Student: The target is a bacterial Nudix hydrolase domain-containing protein: MRCLFTMDTKDYPKDGKRIVRPSTRSIIIKENRLALVYSQKYHYYKFPGGGIEAQEDPKSALIRETLEETGLAVIPTSIREYGYVHRIQKGEPEGIFIQDNYYYFCETRQGVGGTHLDDYEEAEGFTLAFVTSEEALQENQLKDHASADPLMIQRESRVMNLLVAEGYLDKKR

The starting antibody Fv, with heavy (HC) and light (LC) chains each numbered sequentially, is: VH: EVQLVESGGGLIQPGGSLRLSCAASGLTVSKNLMSWVRQAPGKGLEWVSVISRRGKIYYADSVKGRFTISRDNSKNTLYLQMNSLRAEDTAVYYCARFFLGYPSWGQGTLVTVSS VL: DIQMTQSPSSLSASVGDRVTITCQASQDIYLFLNWYQQKPGKAPKLLIYDEDILQTGVPSRFSGSGSGTDFTFTISSLQPEDIATYYCQQNYNNTDTFGQGTRLEIK

Computed backbone of the complex, before any changes:
Amino acid sequence: MRCLFTMDTKDYPKDGKRIVRPSTRSIIIKENRLALVYSQKYHYYKFPGGGIEAQEDPKSALIRETLEETGLAVIPTSIREYGYVHRIQKGEPEGIFIQDNYYYFCETRQGVGGTHLDDYEEAEGFTLAFVTSEEALQENQLKDHASADPLMIQRESRVMNLLVAEGYLDKKR
Amino acid sequence: EVQLVESGGGLIQPGGSLRLSCAASGLTVSKNLMSWVRQAPGKGLEWVSVISRRGKIYYADSVKGRFTISRDNSKNTLYLQMNSLRAEDTAVYYCARFFLGYPSWGQGTLVTVSS
Amino acid sequence: DIQMTQSPSSLSASVGDRVTITCQASQDIYLFLNWYQQKPGKAPKLLIYDEDILQTGVPSRFSGSGSGTDFTFTISSLQPEDIATYYCQQNYNNTDTFGQGTRLEIK
Repeated sequence: MRCLFTMDTKDYPKDGKRIVRPSTRSIIIKENRLALVYSQKYHYYKFPGGGIEAQEDPKSALIRETLEETGLAVIPTSIREYGYVHRIQKGEPEGIFIQDNYYYFCETRQGVGGTHLDDYEEAEGFTLAFVTSEEALQENQLKDHASADPLMIQRESRVMNLLVAEGYLDKKR
Repeated sequence: EVQLVESGGGLIQPGGSLRLSCAASGLTVSKNLMSWVRQAPGKGLEWVSVISRRGKIYYADSVKGRFTISRDNSKNTLYLQMNSLRAEDTAVYYCARFFLGYPSWGQGTLVTVSS
Repeated sequence: DIQMTQSPSSLSASVGDRVTITCQASQDIYLFLNWYQQKPGKAPKLLIYDEDILQTGVPSRFSGSGSGTDFTFTISSLQPEDIATYYCQQNYNNTDTFGQGTRLEIK
């Protein structure tokens, strides 16, 4: 899987304890619109997805997290690699936080099932939305995201821009 | 494609007022983060103000309390009302849409504040 | 309001030289830093966004680096067409402030 880009803040000691949290993200395109998760509290869009659990393969994590966050059932045979983003920053409360986000194109079954949001996601009012890349990018550029992770929002926006630049989406439609 | 056309610049005395307009085509002003940026003759770029699609408004400290950004969605037009103008407000004023990796700029309109 | 301080304010260099411009933010802006080129009578042109991402169509001799408060813009081998004024811009918050600019001339 190719590296799309790296986000390295260089704000950590080189010999710090490493906290590694690999994640998967689903790219679902329907009629030039992305299926994204919208935070009603913090006003940003992100790709559906989340952390890969211990002993879980990335495609199983993709299917599970997409269903949990959006109610969309991924068709497993439709999953195709796109690329990953390498993120390195200062850990909280200390050390080095490392997160690779693996992005996959996928298709979904018809219909939307129930979600299973954790407390954080429920509090933010995560909802499924089908939006153009322009709509999502315009919302993400508003810097009123409060305590939401600004580097996560920057990452998601960069991936959306790459999809447009590579011809998978048209910004205007 | 996207076209931003500024108008309303001119010569004004200190203490005076002007209203700048930015007519947009190829984008919908009410659905975009729209900005004003100015450049004094021979000087650098200075961000002035922004209005978001949800109507959140921010100003540079140098103009806060004197300038008002607004829009008219029926005319697809962005405005900058400039009051209590000072000599240091003399600049070319650009209308801009900062869109991640794809900014659009107008041609600019000159405002001269002089006795 | 985040203040952006560019250095130097002007410089002269020969064709083929490596040129470096620095930009310092008054607070941590992580990776939210853009670089623009402006030629006389023209609107600014985005060269680099989000610290080190080269805009489509921009020659590979241009690059960006840094994070936090300290950022660097580099032209690896100066060309005659690179005569311009260069600006950094932060977009970390809603006050998209610019540096004061660096005027680049050919010797």

Tutor: All structures and binding outcomes here are computer predictions, not measurements.

Student: What happens in the first step, HC S52Y with HC F99Y?

Tutor: The calculation strongly disfavors it, so the starting design remains the current lead. HC Ser52 sits against target Leu142, and HC Phe99 against target Glu134, Leu137, Gln138 and Lys171. The variant cannot be placed reliably. Both side chains grow, so crowding is plausible, but neither can be singled out.

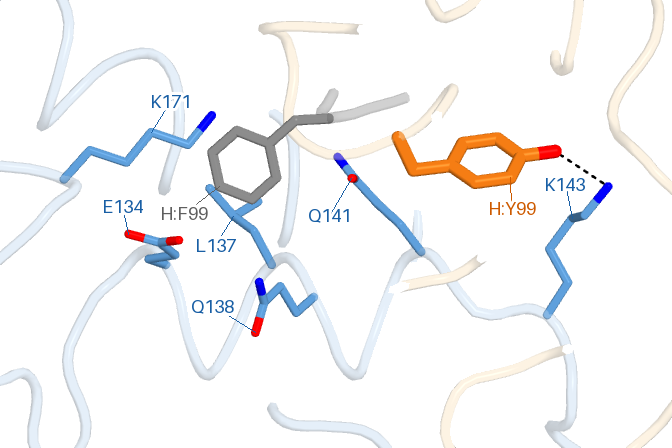
HC F99Y, with the old side chain gray, the new one orange, and target residues including Glu134, Leu137 and Gln138 blue. In every panel, a dashed line is a polar contact in that particular model; only those that persist from model to model count as bonds in the text.

Student: And HC F99Y with HC L33E?

Tutor: That variant is predicted to bind far more weakly and is dropped. HC Leu33 touches target Leu142 and hydrogen-bonds through its backbone to target Gln138. The new contacts are uncertain. A charge beside leucine could be costly, though HC F99Y might account for both results so far.

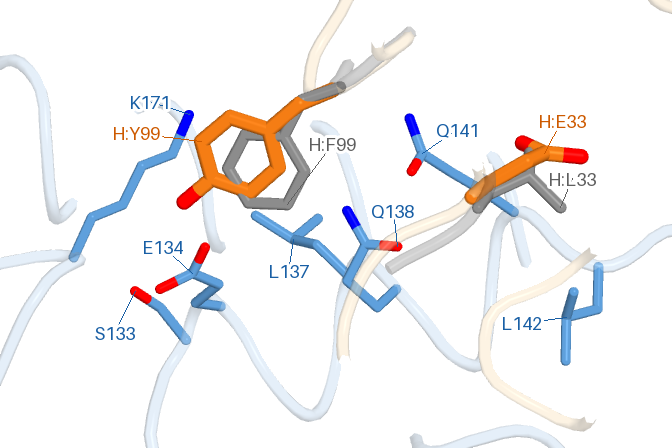
HC F99Y and L33E laid onto the earlier design's pose, near target Leu137, Gln138 and Leu142.

Student: What about HC R54K with LC I53L?

Tutor: They are predicted to destabilize the complex greatly, so neither stays. HC Arg54 lies against target His43 and forms salt bridges with target Glu139 and Asp144, while LC Ile53 meets target Arg158. No dependable structure emerges. Lysine keeps the charge, but may not span both acids as arginine's broad guanidinium group can.

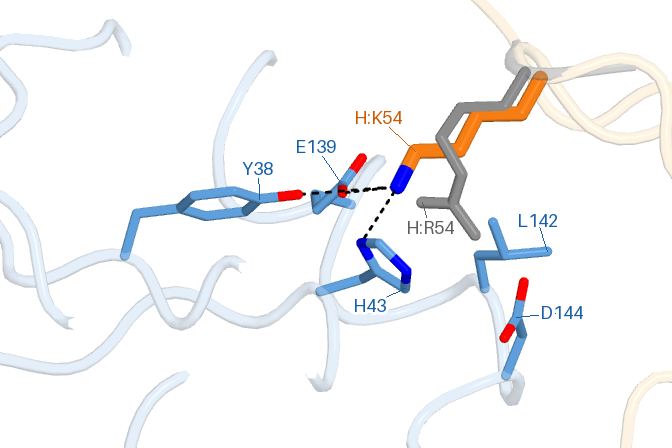
HC R54K beside target His43, Glu139 and Asp144.

Student: How does HC F99L do alone?

Tutor: It is favored by the calculation and becomes the current lead. In HC CDR3, leucine keeps phenylalanine's contacts with target Glu134, Leu137 and Gln138, giving up target Lys171. A smaller nonpolar side chain may fit this helix face more comfortably.

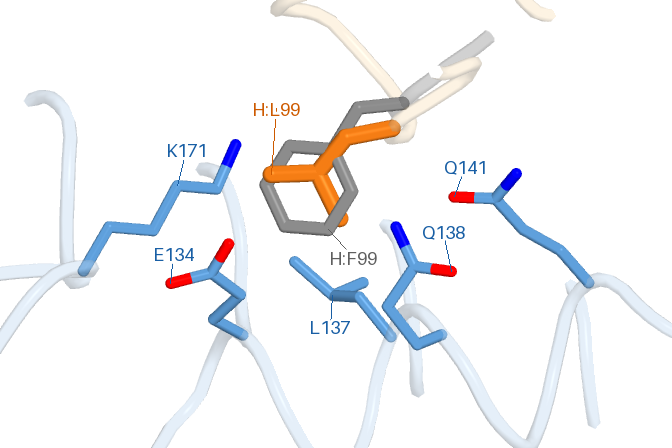
HC F99L with target Glu134, Leu137, Gln138 and Lys171.

Student: What comes of HC R54K with HC L100H?

Tutor: Predicted binding is much weaker, and the current lead stands. HC Leu100 makes backbone hydrogen bonds to target Gln141 and Asn161, but the variant's placement is too uncertain to say what survives. HC R54K again accompanies a large loss, which casts suspicion on it without isolating it.

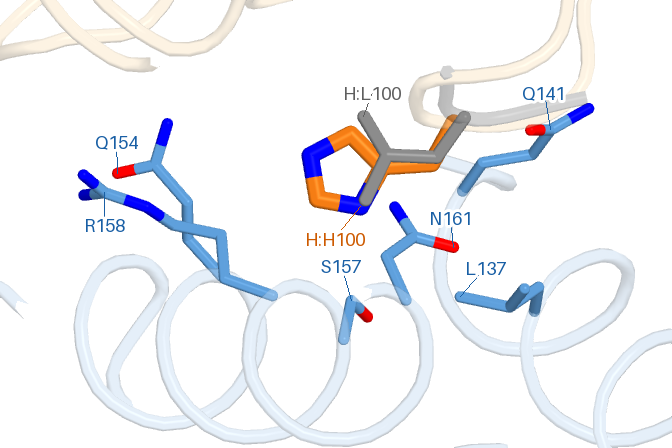
HC L100H among target Leu137, Gln141 and Asn161.

Student: And LC F32L?

Tutor: The calculation disfavors it, so phenylalanine stays. In LC CDR1, the ring reaches target Lys143, Pro150, Leu151 and Gln154, whereas leucine reaches only the last. Hydrogen bonds from HC Leu100 to target Gln141 and from LC Asp50 to target Gln154 also disappear. This patch seems to need a broad side chain.

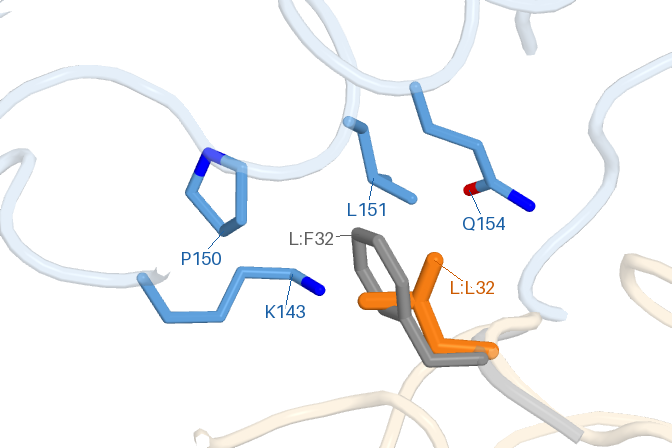
LC F32L facing target Lys143, Pro150, Leu151 and Gln154.

Student: The next step pairs LC I53V with LC N93D. What happens?

Tutor: The pair is predicted to stabilize the complex, and both are carried forward. LC Val53 rests against target Arg158 as isoleucine did, and LC Asp93, like asparagine, only grazes target Lys143. A negative charge near that lysine might help, but the contacts do not explain the gain.

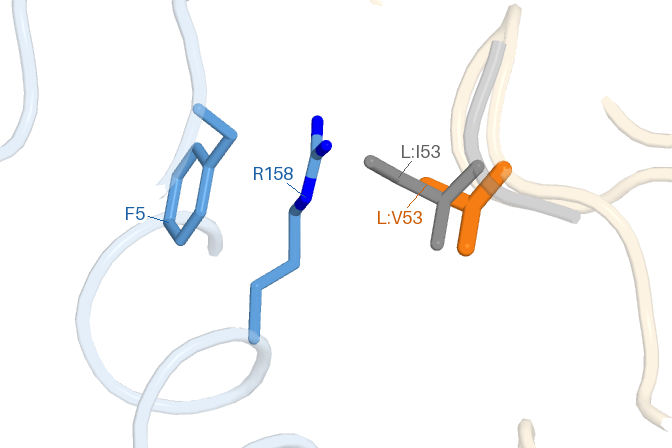
LC I53V near target Phe5 and Arg158.

Student: What does HC K56I do?

Tutor: It is predicted to tighten binding and joins the current lead. Both side chains contact target Leu142 from HC CDR2, and nonpolar isoleucine is probably the more suitable partner for leucine. Elsewhere, HC Arg54 gains packing against target Glu139, while LC Asp50 loses its packing against target Arg158.

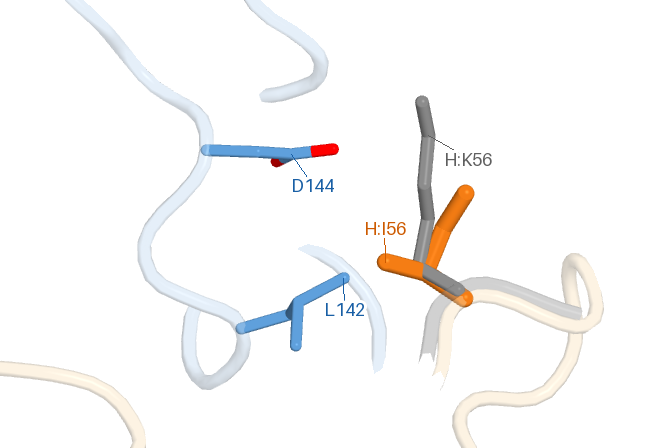
HC K56I beside target Leu142 and Asp144.

Student: How about HC Y102E with LC Y30L?

Tutor: The calculation favors this step, so both are kept. HC Tyr102 lies against target Val164 and Lys171, and glutamate trades that packing for a salt bridge to the lysine. LC Leu30 preserves tyrosine's contact with target Leu151. Either the charge pair or the leucine pairing could be responsible.

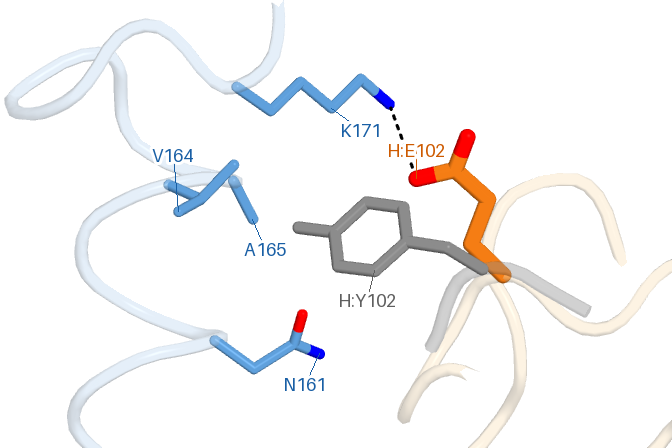
HC Y102E near target Val164 and Lys171.

Student: And HC L100F with LC F32H?

Tutor: This variant is predicted to bind more weakly and is set aside. HC Phe100 adds contacts with target Gln141 and Asn161 but leaves target Arg158, and neighboring HC Leu99 loses target Leu137. LC His32 keeps target Pro150 and Gln154 but loses target Lys143. That echoes LC F32L, although the bulkier HC residue may also contribute.

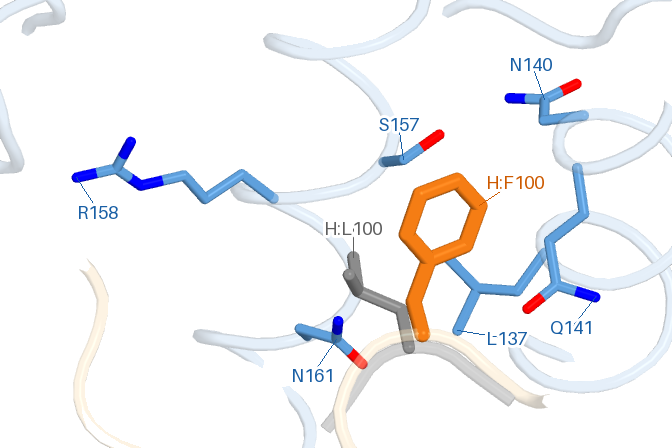
HC L100F among target Leu137, Gln141, Ser157 and Asn161.

Student: What about LC N94F?

Tutor: It is predicted to destabilize the complex, so asparagine remains. In LC CDR3, Asn94 touches target Leu142 and Lys143 and hydrogen-bonds to that lysine's backbone. Phenylalanine reaches target Asp144 too, but cannot make the bond. HC Ile56 also loses target Leu142, and LC Phe32 loses target Lys143. Extra bulk apparently cannot replace a well-placed polar group.

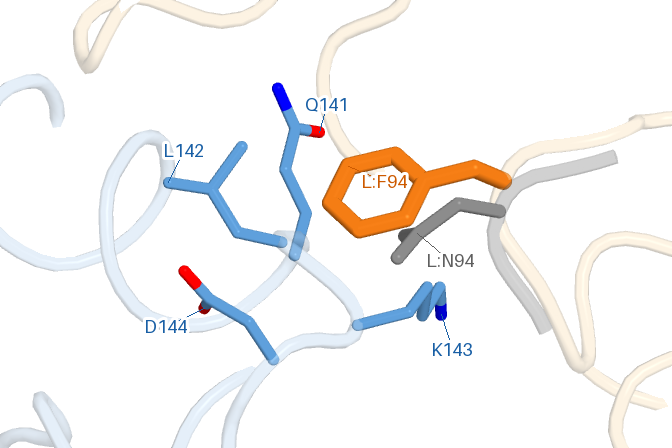
LC N94F with target Leu142, Lys143 and Asp144.

Student: How does LC L31Y fare?

Tutor: It is heavily disfavored by the calculation, leaving the current lead unchanged. Tyrosine still contacts target Met7 and Leu151, but leucine's backbone hydrogen bond to target Gln154 is gone. LC Tyr49 loses its bond to target Asn161, and the HC Leu100 backbone switches from target Gln141 to Asn161. The larger ring may nudge the whole interface out of position.

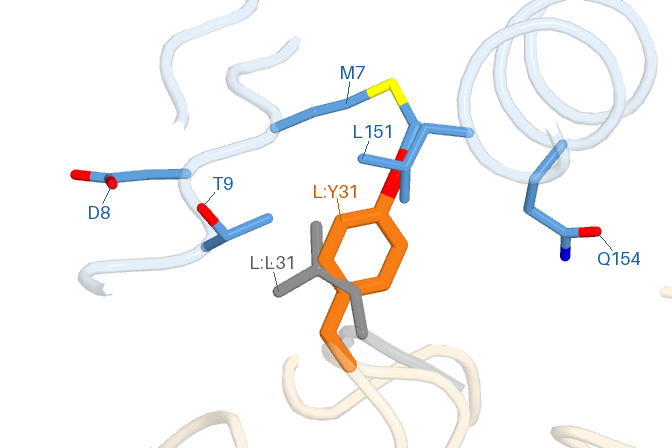
LC L31Y beside target Met7, Leu151 and Gln154.

Student: What follows from HC R53H with LC L30I?

Tutor: Predicted binding is about the same, and neither is adopted. HC Arg53 touches target Gln138 and forms a salt bridge with target Glu139. Histidine instead hydrogen-bonds to that glutamate and touches target Leu142, which HC Ile56 and LC Asn94 lose. LC Ile30 keeps the contact with target Leu151. Gains and losses may cancel.

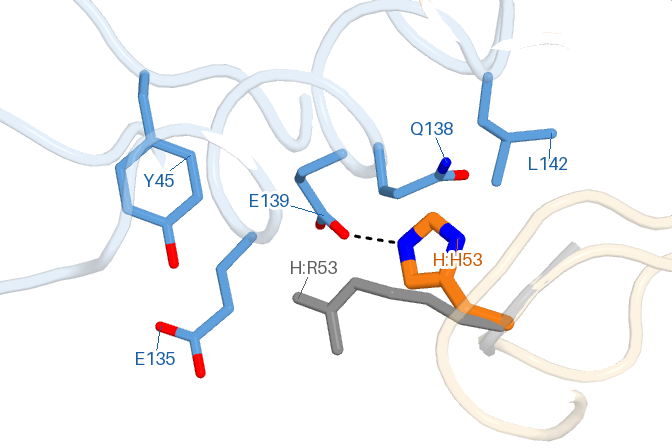
HC R53H near target Gln138, Glu139 and Leu142.

Student: And HC R53V with LC N91S?

Tutor: The calculation shows no real preference, so the current lead stays. HC Val53 gives up the salt bridge and only brushes target Gln138, suggesting that this bridge adds little. LC Ser91 retains the hydrogen bond to target Lys143, which uses the binder's backbone and so need not depend on asparagine.

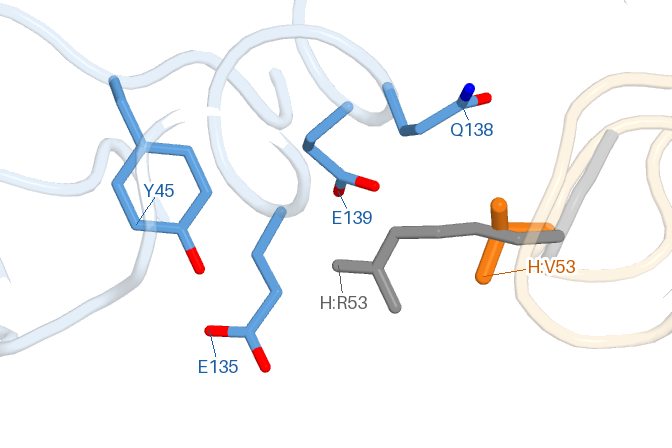
HC R53V near target Glu135, Gln138 and Glu139.

Student: What about HC F98L with HC E102Y?

Tutor: Together they are predicted to tighten binding, and both are kept. HC Leu98 retains the backbone hydrogen bond to target Gln141 but not the one to target Gln138. Restored HC Tyr102 replaces the salt bridge with a hydrogen bond to target Ser133 and packing against target Glu134, Leu137 and Lys171. HC Leu99 and Leu100 gain packing against target Gln141, though HC Leu100 leaves target Leu137 and Ser157. The loop may settle differently, so this does not show that tyrosine alone beats glutamate.

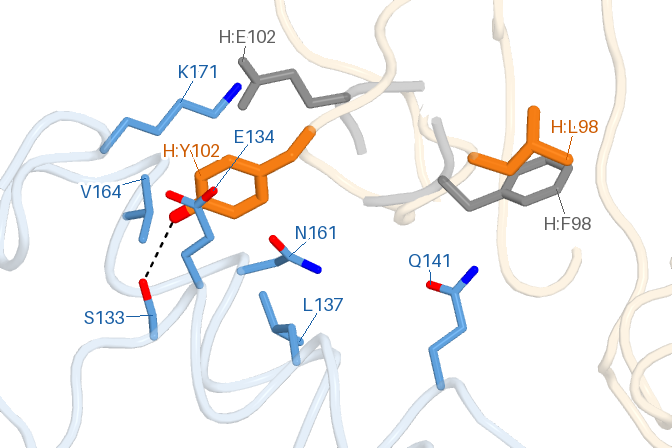
HC E102Y and F98L with target Ser133, Glu134, Leu137, Gln141 and Lys171.

Student: Which design comes out best overall?

Tutor: That last one, predicted to bind far more tightly than the start, with a confidently modelled interface. It carries HC K56I, F98L and F99L, plus LC Y30L, I53V and N93D: VH: EVQLVESGGGLIQPGGSLRLSCAASGLTVSKNLMSWVRQAPGKGLEWVSVISRRGIIYYADSVKGRFTISRDNSKNTLYLQMNSLRAEDTAVYYCARLLLGYPSWGQGTLVTVSS VL: DIQMTQSPSSLSASVGDRVTITCQASQDILLFLNWYQQKPGKAPKLLIYDEDVLQTGVPSRFSGSGSGTDFTFTISSLQPEDIATYYCQQNYDNTDTFGQGTRLEIK

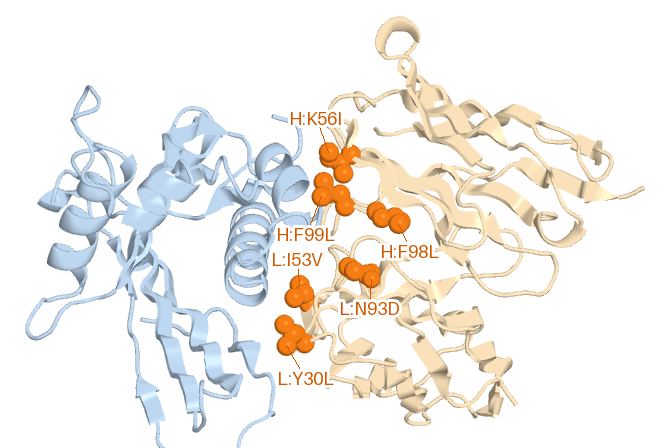
The final complex, with the target pale blue, the binder pale orange, and side chains that differ from the start as orange spheres.

Student: So what does this target want from a binder?

Tutor: The predictions favor medium-sized nonpolar side chains at HC Leu99, against target Leu137 and Gln138, at HC Ile56, against target Leu142, and at LC Leu31, against target Met7 and Leu151. They also favor the broad ring of LC Phe32 across target Lys143, Pro150 and Gln154, and the hydrogen-bonding amide of LC Asn94. Each preference rests on a change made alone.

Salt bridges join HC Arg54 to target Glu139 and Asp144, HC Arg97 to target Glu134, and LC Asp52 to target Arg158. Paired changes suggest keeping the first, and the other two are untested. Backbone hydrogen bonds to target Gln138, Gln141 and Gln154 also look worth preserving, while HC position 53 and LC positions 30 and 91 appear tolerant.

The calculation disfavors tyrosine at LC 31, phenylalanine at LC 94 and trimming LC Phe32 to leucine, and tyrosine at HC 99 is suspect. Overall, it favors a close fit that preserves neighboring contacts over added bulk.